Q: The target is a helix-turn-helix transcriptional regulator, or one domain of it, and the binder is a 76-residue minibinder.

Target sequence: MYRKRFDEMDCSIARALDEVGEWWTLLIVRECTQGSSRFDEFQSGLGIARNVLTARLERLTELGILERFPIAERANTFGYRLTSKGSDLYPVLVALMQWGDKWLRPNGKPPIELVEHSSGKRVETVEVRGPGREALSYRDVRFAAGPGATKKTRDVIENRNDRVLGERGEDS

Starting binder sequence: SDEEVVAYLKNDEGYKLVLVKDKDGYFVDIQDPEGRVNAHTQVTKENFEKLIEHFLSPDATYDSAFKLFLELVKNQ

In silico complex, binder last:
Amino acid sequence: MYRKRFDEMDCSIARALDEVGEWWTLLIVRECTQGSSRFDEFQSGLGIARNVLTARLERLTELGILERFPIAERANTFGYRLTSKGSDLYPVLVALMQWGDKWLRPNGKPPIELVEHSSGKRVETVEVRGPGREALSYRDVRFAAGPGATKKTRDVIENRNDRVLGERGEDS
Amino acid sequence: SDEEVVAYLKNDEGYKLVLVKDKDGYFVDIQDPEGRVNAHTQVTKENFEKLIEHFLSPDATYDSAFKLFLELVKNQ
């Protein structure tokens, strides 16, 4: 039995990677969440080459992930800040940080923890949740046709779900 | 890199709009009064030359040059 490509899934993740898949992009977004807004702050925070940073800030502005905004009250200088589109990347950053803390710290000890400012409580693990709010693994999830589905999409969904049934039978 | 500062205009608060070029292209820097770079924006050679022409005007100010810079960037 031959595998079909998951073209619809590849399109959405591939589109995201076309925008944020360059090494520096999510690190620049992280700098914004940490208060950086000026070119020199990004450069010193990241150690990034000046020409690379210029191209990345311009690209992120074109993509609508960043926007220029006036830094001073008189408005004849600007910096860069996250848009709502850019701010929606924050859960992705936290999930990536949590994965890196778990698997890539040699001593298993994260150098920085995120806490909610109002309560002082640690930020919980970013999770995929079901209707009952329980955490789901990939073994608990199947594909269903969405509003953008084509006939090819539905064929891919059927084939992918058949594989999940085989995995469930063998792994259980 | 070997940056060349071509010209600048300074406002009364000490901010500078600086025309810079190097091997990678033509840029407009906005510097704060302590010389820190708030923005380093690439412009086309054509737009850089328009900015130089404006800077040579005896009436040019930081504010008029900044307005021209924003207009040029929007349209390139």
């Amino acid at each position: 039995m031959y595998r079909k490509r998951f073209d619809e899934m590849d399109c959405s993740i591939a589109r995201a990677l076309d925008e944020v898949g360059e090494w520096w992009t999510l690190l620049i977004v992280r700098e914004c969440t940490q208060g950086s807004s000026r070119f020199d702050e990004f450069q010193s925070g990241l150690g990034i080459a000046r020409n690379v940073l210029t191209a990345r800030l311009e690209r992120l502005t074109e993509l609508g992930i960043l926007e220029r905004f006036p830094i001073a009250e008189r408005a004849n200088t600007f910096g860069y800040r996250l848009t709502s589109k850019g701010s929606d990347l924050y859960p992705v950053l936290v999930a990536l940080m949590q994965w890196g803390d778990k698997w890539l710290r040699p001593n298993g000890k994260p150098p920085i923890e995120l806490v909610e400012h109002s309560s002082g409580k640690r930020v919980e693990t970013v999770e995929v949740r079901g209707p009952g709010r329980e955490a789901l693994s990939y073994r608990d999830v199947r594909f269903a046709a969405g509003p953008g589905a084509t006939k090819k999409t539905r064929d891919v969904i059927e084939n992918r779900n058949d594989r999940v049934l085989g995995e469930r039978g063998e792994d259980s | 890199s070997d940056e060349e500062v071509v010209a600048y205009l300074k406002n009364d608060e000490g901010y500078k709009l600086v025309l810079v070029k190097d091997k990678d292209g033509y840029f407009v820097d906005i510097q704060d009064p302590e010389g820190r770079v708030n923005a380093h924006t690439q412009v086309t050679k054509e737009n850089f030359e328009k900015l130089i022409e404006h800077f040579l005007s005896p009436d040019a100010t930081y504010d008029s040059a900044f307005k021209l810079f924003l207009e040029l960037v929007k349209n390139q």

Where do they meet?

A: The site spans target helices carrying F39, D40 and R50, a loop including R74 to T77, and the strand residue F78. The binder meets it with its fourth strand, its second helix and nearby strands and loops. All structures and binding effects here are computed, not measured. Each step mutates the parent sequence, meaning the best binder so far.

Q: The first step makes V37A and D63V. Binder V37 rests against target F39 and D40, bonding to the latter through its backbone, and binder D63 hydrogen-bonds to target N76. Does predicted binding improve?

A: No, it declines sharply, so both are dropped. The binder has no reliable placement. Lost packing or the lost hydrogen bond could be responsible.

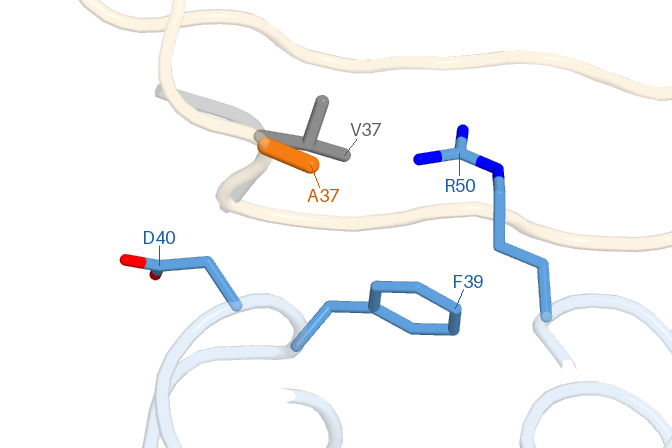
V37A beside target F39, D40 and R50, with the old side chain gray, the new one orange and target residues blue. Here and below, any dashes link polar atoms that lie close in one sampled model; some don't hold up in repeat predictions, and the text doesn't count them.

Q: Binder E13, in a loop, lies against target R74 and forms a salt bridge with it. Which way does E13D move binding?

A: Upward: predicted binding improves, and E13D is kept. Aspartate retains the bridge but loses the packing. A shorter side chain may cost less flexibility to pair, though the contacts alone don't explain the gain.

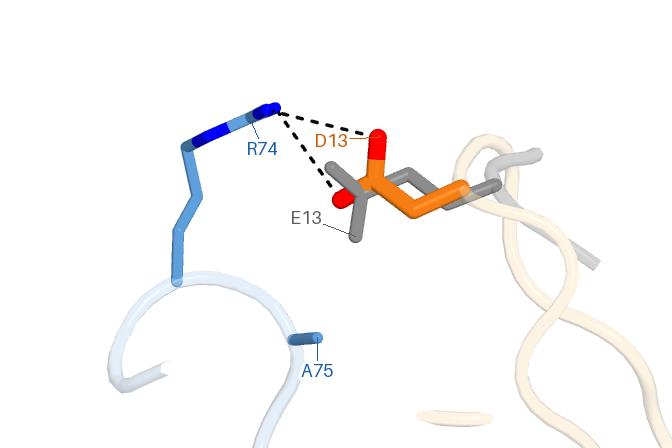
E13D beside target R74 and A75.

Q: Binder loop residue D24 grazes target N51, and F69, on the binder's second helix, touches target F78. With D24F and F69H, do we lose affinity?

A: Yes, predicted affinity falls, and neither stays. The phenylalanine leans on target N51, but the histidine finds no lasting partner, and binder I30 also leaves target F78. Reduced nonpolar cover for that ring may be the cost.

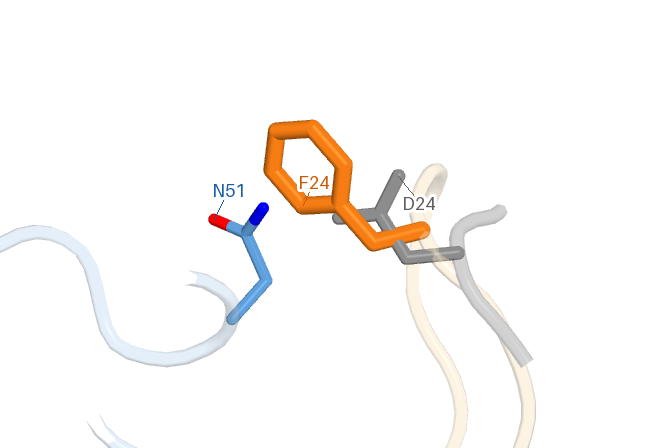
D24F beside target N51.

Q: Next come Y15N, V37E, N38L and H40F. Binder Y15 touches target A75 and T77, while the others, in and beside the fourth strand, hydrogen-bond to target R38, F39, D40, R50 and T77. Does this beat the parent sequence?

A: No, predicted binding is far worse, with no dependable bound arrangement, and all are discarded. Leucine and phenylalanine cannot make side-chain hydrogen bonds, and target D40 may repel the glutamate, but no cause is isolated.

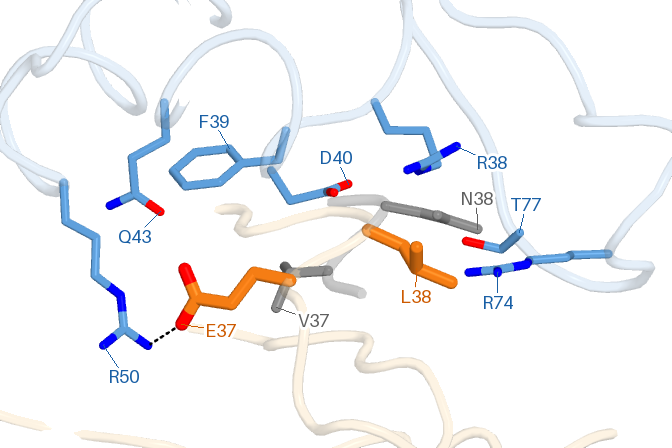
N38L and V37E among target R38, F39, D40, R50 and T77.

Q: Binder D13 pairs with target R74, binder I30 touches target T77 and F78, and binder V37 and D63 still hold target F39, D40 and N76. What direction does binding take with D13E, I30V, V37Q and D63M?

A: Steeply downward in the prediction, so the parent sequence stands. The complex is again uncertain. Both variants replacing binder V37 and D63 together fare badly, suggesting that at least one matters.

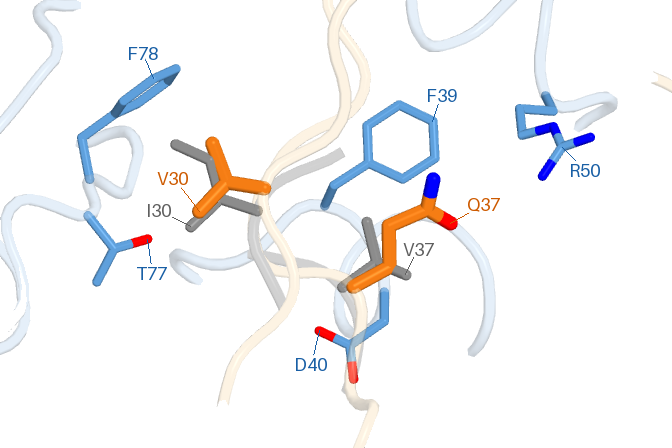
V37Q and I30V near target F39, D40, T77 and F78.

Q: On the fourth strand, binder H40 touches target F39 and T54 and hydrogen-bonds to target R50. Binder helix residue L70 skims target F78. Do H40V and L70E cost affinity?

A: No, the predicted gain is large, and both carry forward. Valine sits against target F39 and R50, while glutamate has no stable partner. Binder Y15, D24 and F27 gain packing, though binder D32 loses its bridge to target R38. Valine's branched shape may suit the strand, but the credit cannot be divided.

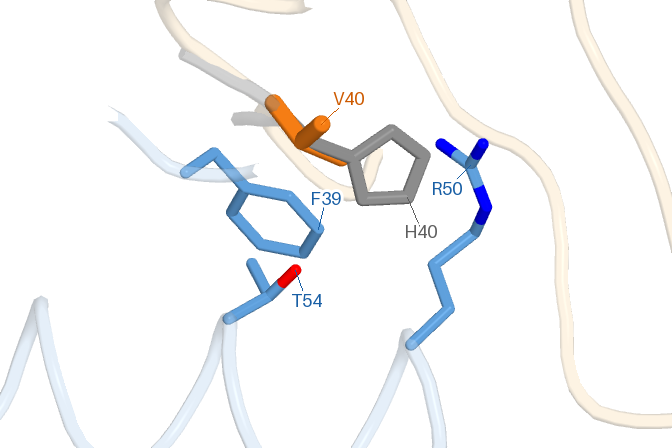
H40V beside target F39, R50 and T54.

Q: Binder E3 and D29 form salt bridges with target R50, binder N38 contacts target R38, F39, I71 and T77, and binder F66 touches target N76. Is binding better with E3W, D29Y, N38I and F66L?

A: No, it is predicted to be much weaker, and none is kept. No convincing complex emerges, perhaps because target R50 loses both acidic partners and binder position 38 loses its polar group.

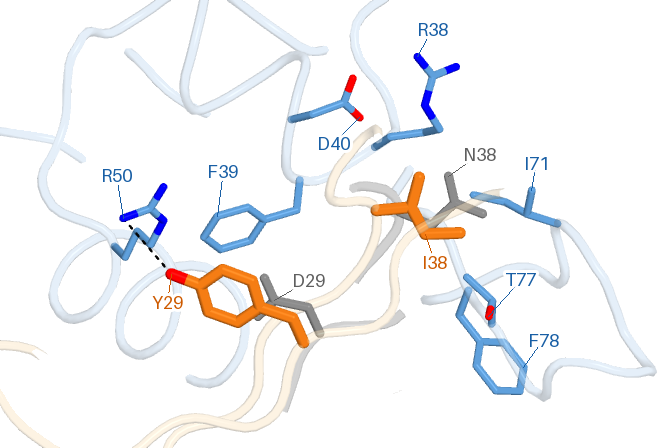
N38I and D29Y near target R38, F39, R50, I71 and T77.

Q: Binder I30, on the third strand, touches target T77, and binder A39, on the fourth, touches target F78. Which way do I30L and A39Y take binding?

A: Upward: modelled binding improves, and both join the parent sequence. Leucine reaches target T77 and F78, and tyrosine spreads across target R68, F78, G79 and Y80. Binder V40 gains a backbone hydrogen bond to target Y80, and binder E70 a salt bridge to target R68. The ring plausibly covers surface that alanine leaves bare, though leucine may contribute too.

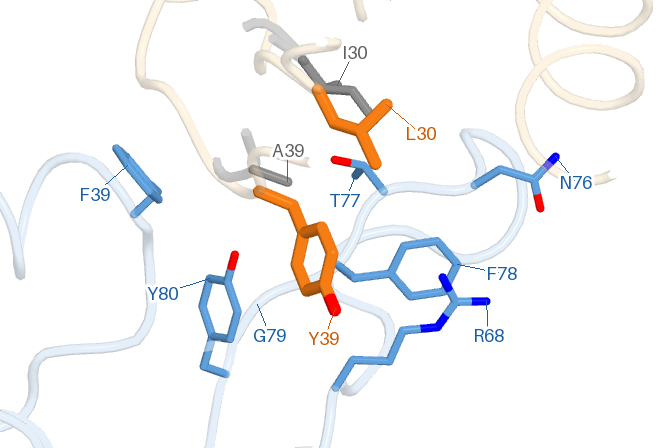
A39Y and I30L against target R68, T77, F78, G79 and Y80.

Q: Now take K21R, N38D, Q42S and Y62Q. Binder K21 has no regular target contact, and binder N38 meets target F39, I71 and T77. Binder Q42 brushes target N51 and T54, and binder Y62 holds target A75. Do we lose affinity?

A: No, predicted affinity rises, and all four stay. Aspartate keeps asparagine's contacts and adds a salt bridge to target R38. Further along that strand, serine hydrogen-bonds to target E58. On the helix, glutamine bonds to target N76 and the backbone of target A75, while the arginine stays unengaged. Better polar pairing probably helps, with no single mutation isolated.

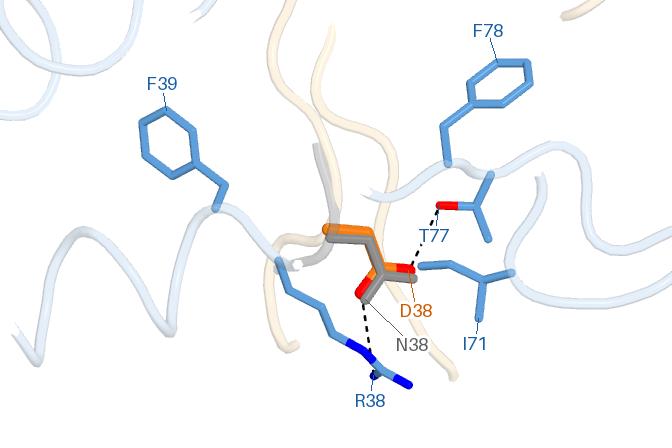
N38D beside target R38, F39, I71 and T77.

Q: Binder F27 touches target T54, binder Y39 covers the patch around target F78, and binder D32 and E70 pair with target R38 and R68, respectively. Do F27L, D32E, Y39M and E70D improve on the parent sequence?

A: No, computed binding declines, and they are dropped. Binder E32 keeps its bridge, but L27 and D70 hardly reach the target. Methionine misses target G79, and the backbone bond to target Y80 disappears. Shorter reach and the loss of flat rings may add up.

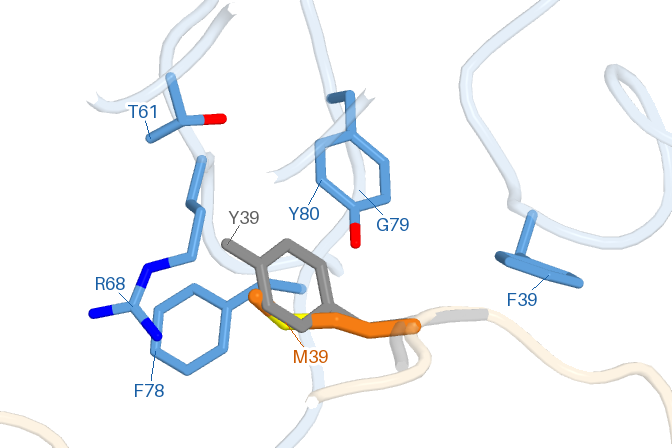
Y39M beside target R68, F78, G79 and Y80.

Q: Y39K replaces that same tyrosine, and Q62N shortens the side chain holding target A75 and N76. In which direction does binding move?

A: Downward, by a large predicted margin, so neither stays. Lysine touches target R68 and Y80 but not F78 or G79, and asparagine keeps only a bond to target N76. A positive charge beside target R68 may compound the lost packing.

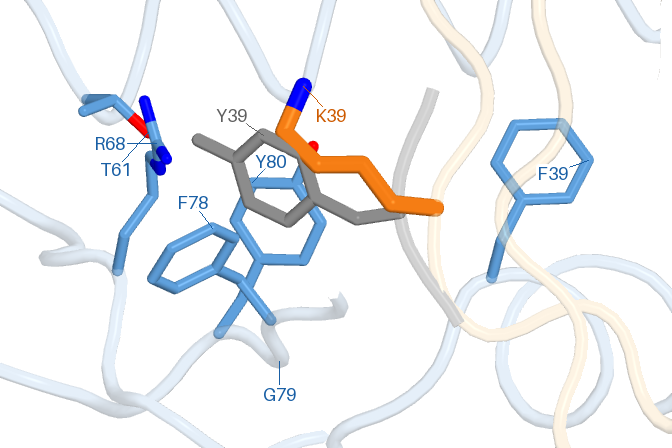
Y39K beside target R68, F78, G79 and Y80.

Q: Binder V20, on the second strand, just reaches target R50. If V20A accompanies Y39R at the patch around target F78, does affinity suffer?

A: Yes, predicted affinity falls steeply, and both are discarded. Alanine still grazes target R50. Arginine touches target F78 and bonds to the backbone of target N76, abandoning target R68, G79 and Y80. Like charges may again be unfavorable.

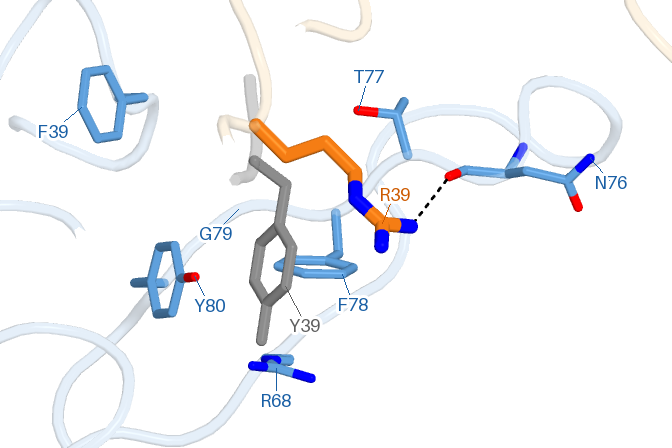
Y39R near target R68, N76, F78 and Y80.

Q: D38A and Y39L change the aspartate paired with target R38 and the tyrosine covering target F78 to Y80. Is binding improved?

A: No, it is expected to be far weaker, so the parent sequence stands. Alanine retains only the backbone bond to target F39. Leucine misses target G79, and the backbone bond to target Y80 goes. Losing both charge pairing and the broad ring is the likely cost.

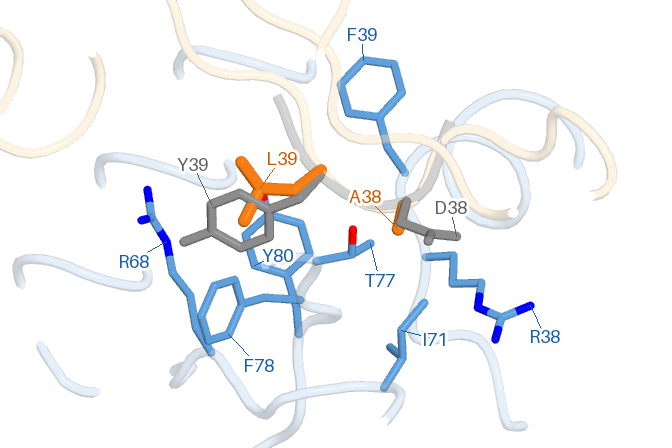
D38A and Y39L near target R38, F39, R68, F78 and Y80.

Q: Binder F27, on the third strand, rests on target T54, and binder Q62 bonds to target A75 and N76. Where do F27W and Q62D send binding?

A: Sharply downward in the prediction, and neither is kept. Tryptophan touches target R50, N51 and T54, but aspartate holds only target N76. Binder Y39 loses target G79, and binder V40 its bond to target Y80. The bulkier ring may shift the binder, or the shorter acid may loosen its grip on the loop.

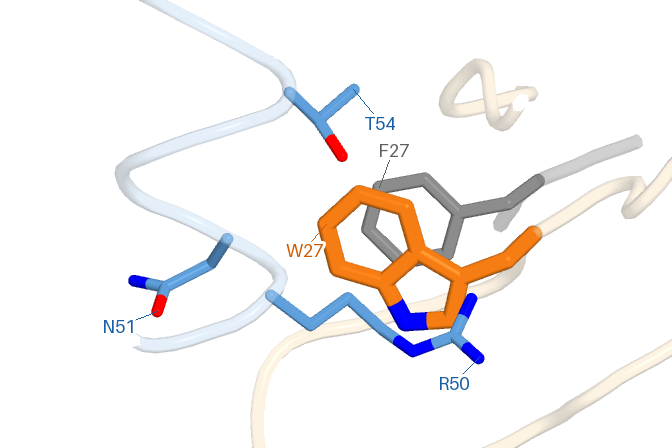
F27W beside target R50, N51 and T54.

Q: Binder N11, on the first strand, skims target R74 and A75, and binder L30 lies against target T77 and F78. Do N11S and L30P lose affinity?

A: Yes, the predicted loss is large, and both are dropped. Serine hydrogen-bonds to target R74, but proline only brushes target N76. Lacking a backbone amide hydrogen, proline probably disturbs the strand as well as removing packing.

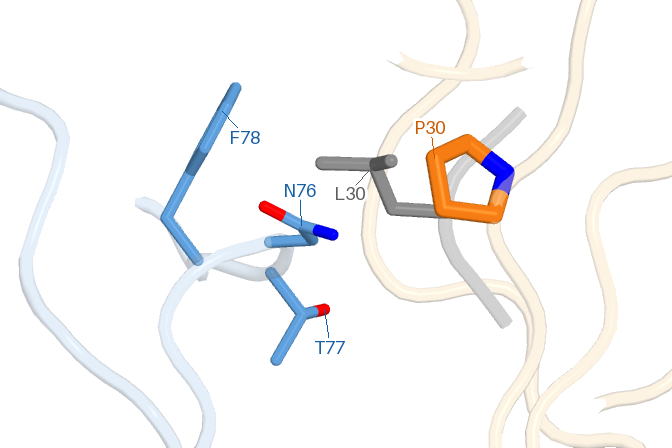
L30P near target N76, T77 and F78.

Q: Binder F66, on the second helix, presses against target N76 and F78. Does F66K alone bind better than the parent sequence?

A: No, modelled binding declines, so phenylalanine stays. Lysine bonds to the backbone of target N76 but leaves target F78, and binder Q62 loses part of its hold on the target loop. Aromatic packing seems worth more here than the new bond.

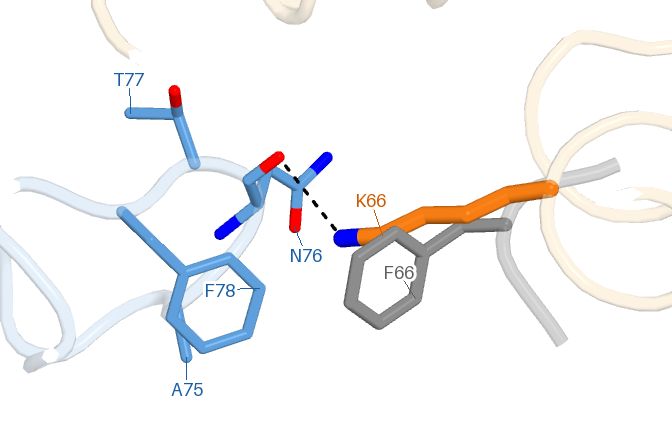
F66K beside target A75, N76, T77 and F78.

Q: On the same helix, binder E70 forms a salt bridge with target R68. Which way does binding go with E70A?

A: Downward: predicted binding deteriorates, and glutamate stays. Alanine makes no lasting contact, and binder Y39 loses target G79. This lone mutation suggests that the bridge helps, perhaps also by steadying nearby packing.

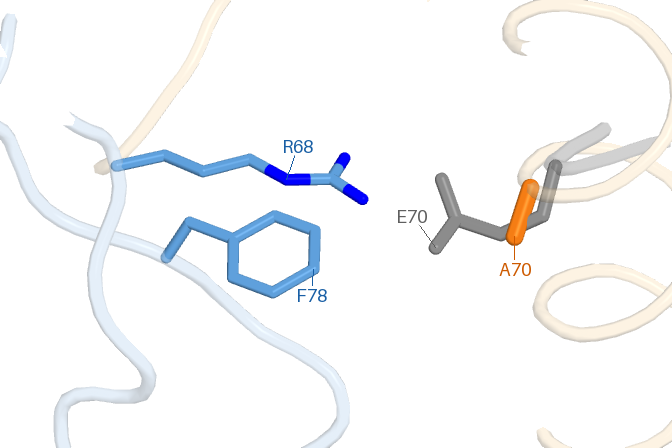
E70A near target R68 and F78.

Q: Which design comes out best overall?

A: The one carrying E13D, K21R, I30L, N38D, A39Y, H40V, Q42S, Y62Q and L70E. It is predicted to bind far better than the start, with a confidently modelled interface.

Final sequence: SDEEVVAYLKNDDGYKLVLVRDKDGYFVDLQDPEGRVDYVTSVTKENFEKLIEHFLSPDATQDSAFKLFEELVKNQ

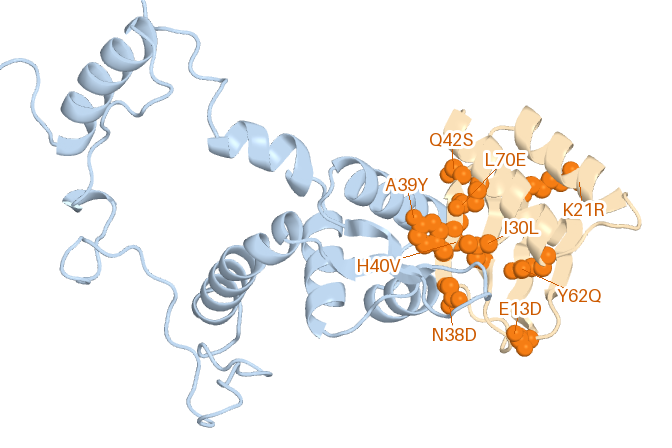
The whole final complex, with the target pale blue, the binder pale orange and side chains that differ from the start as orange spheres.

Q: What does this target want from a binder?

A: The predictions favor an interface centered on the binder's fourth strand. That means valine just before it at 37 against target F39 and D40, aspartate at 38 for target R38 and T77, tyrosine at 39 across target R68 and F78 to Y80, valine at 40 against target F39, and serine at 42 for target E58.

Around that strand, they favor nonpolar binder L30 and F66 against target F78, and polar binder Q62 and D63 for target N76. Acids at binder positions 29, 32 and 70 pair with target R50, R38 and R68, respectively.

They disfavor positive charge at binder 39 or 66, losing the ring at 39, nonpolar residues at 38, replacing valine at 37, proline at 30 and removing the acid at 70. Most of these preferences are inferred from grouped mutations, so those for binder F66 and E70, each changed alone, have the most direct support.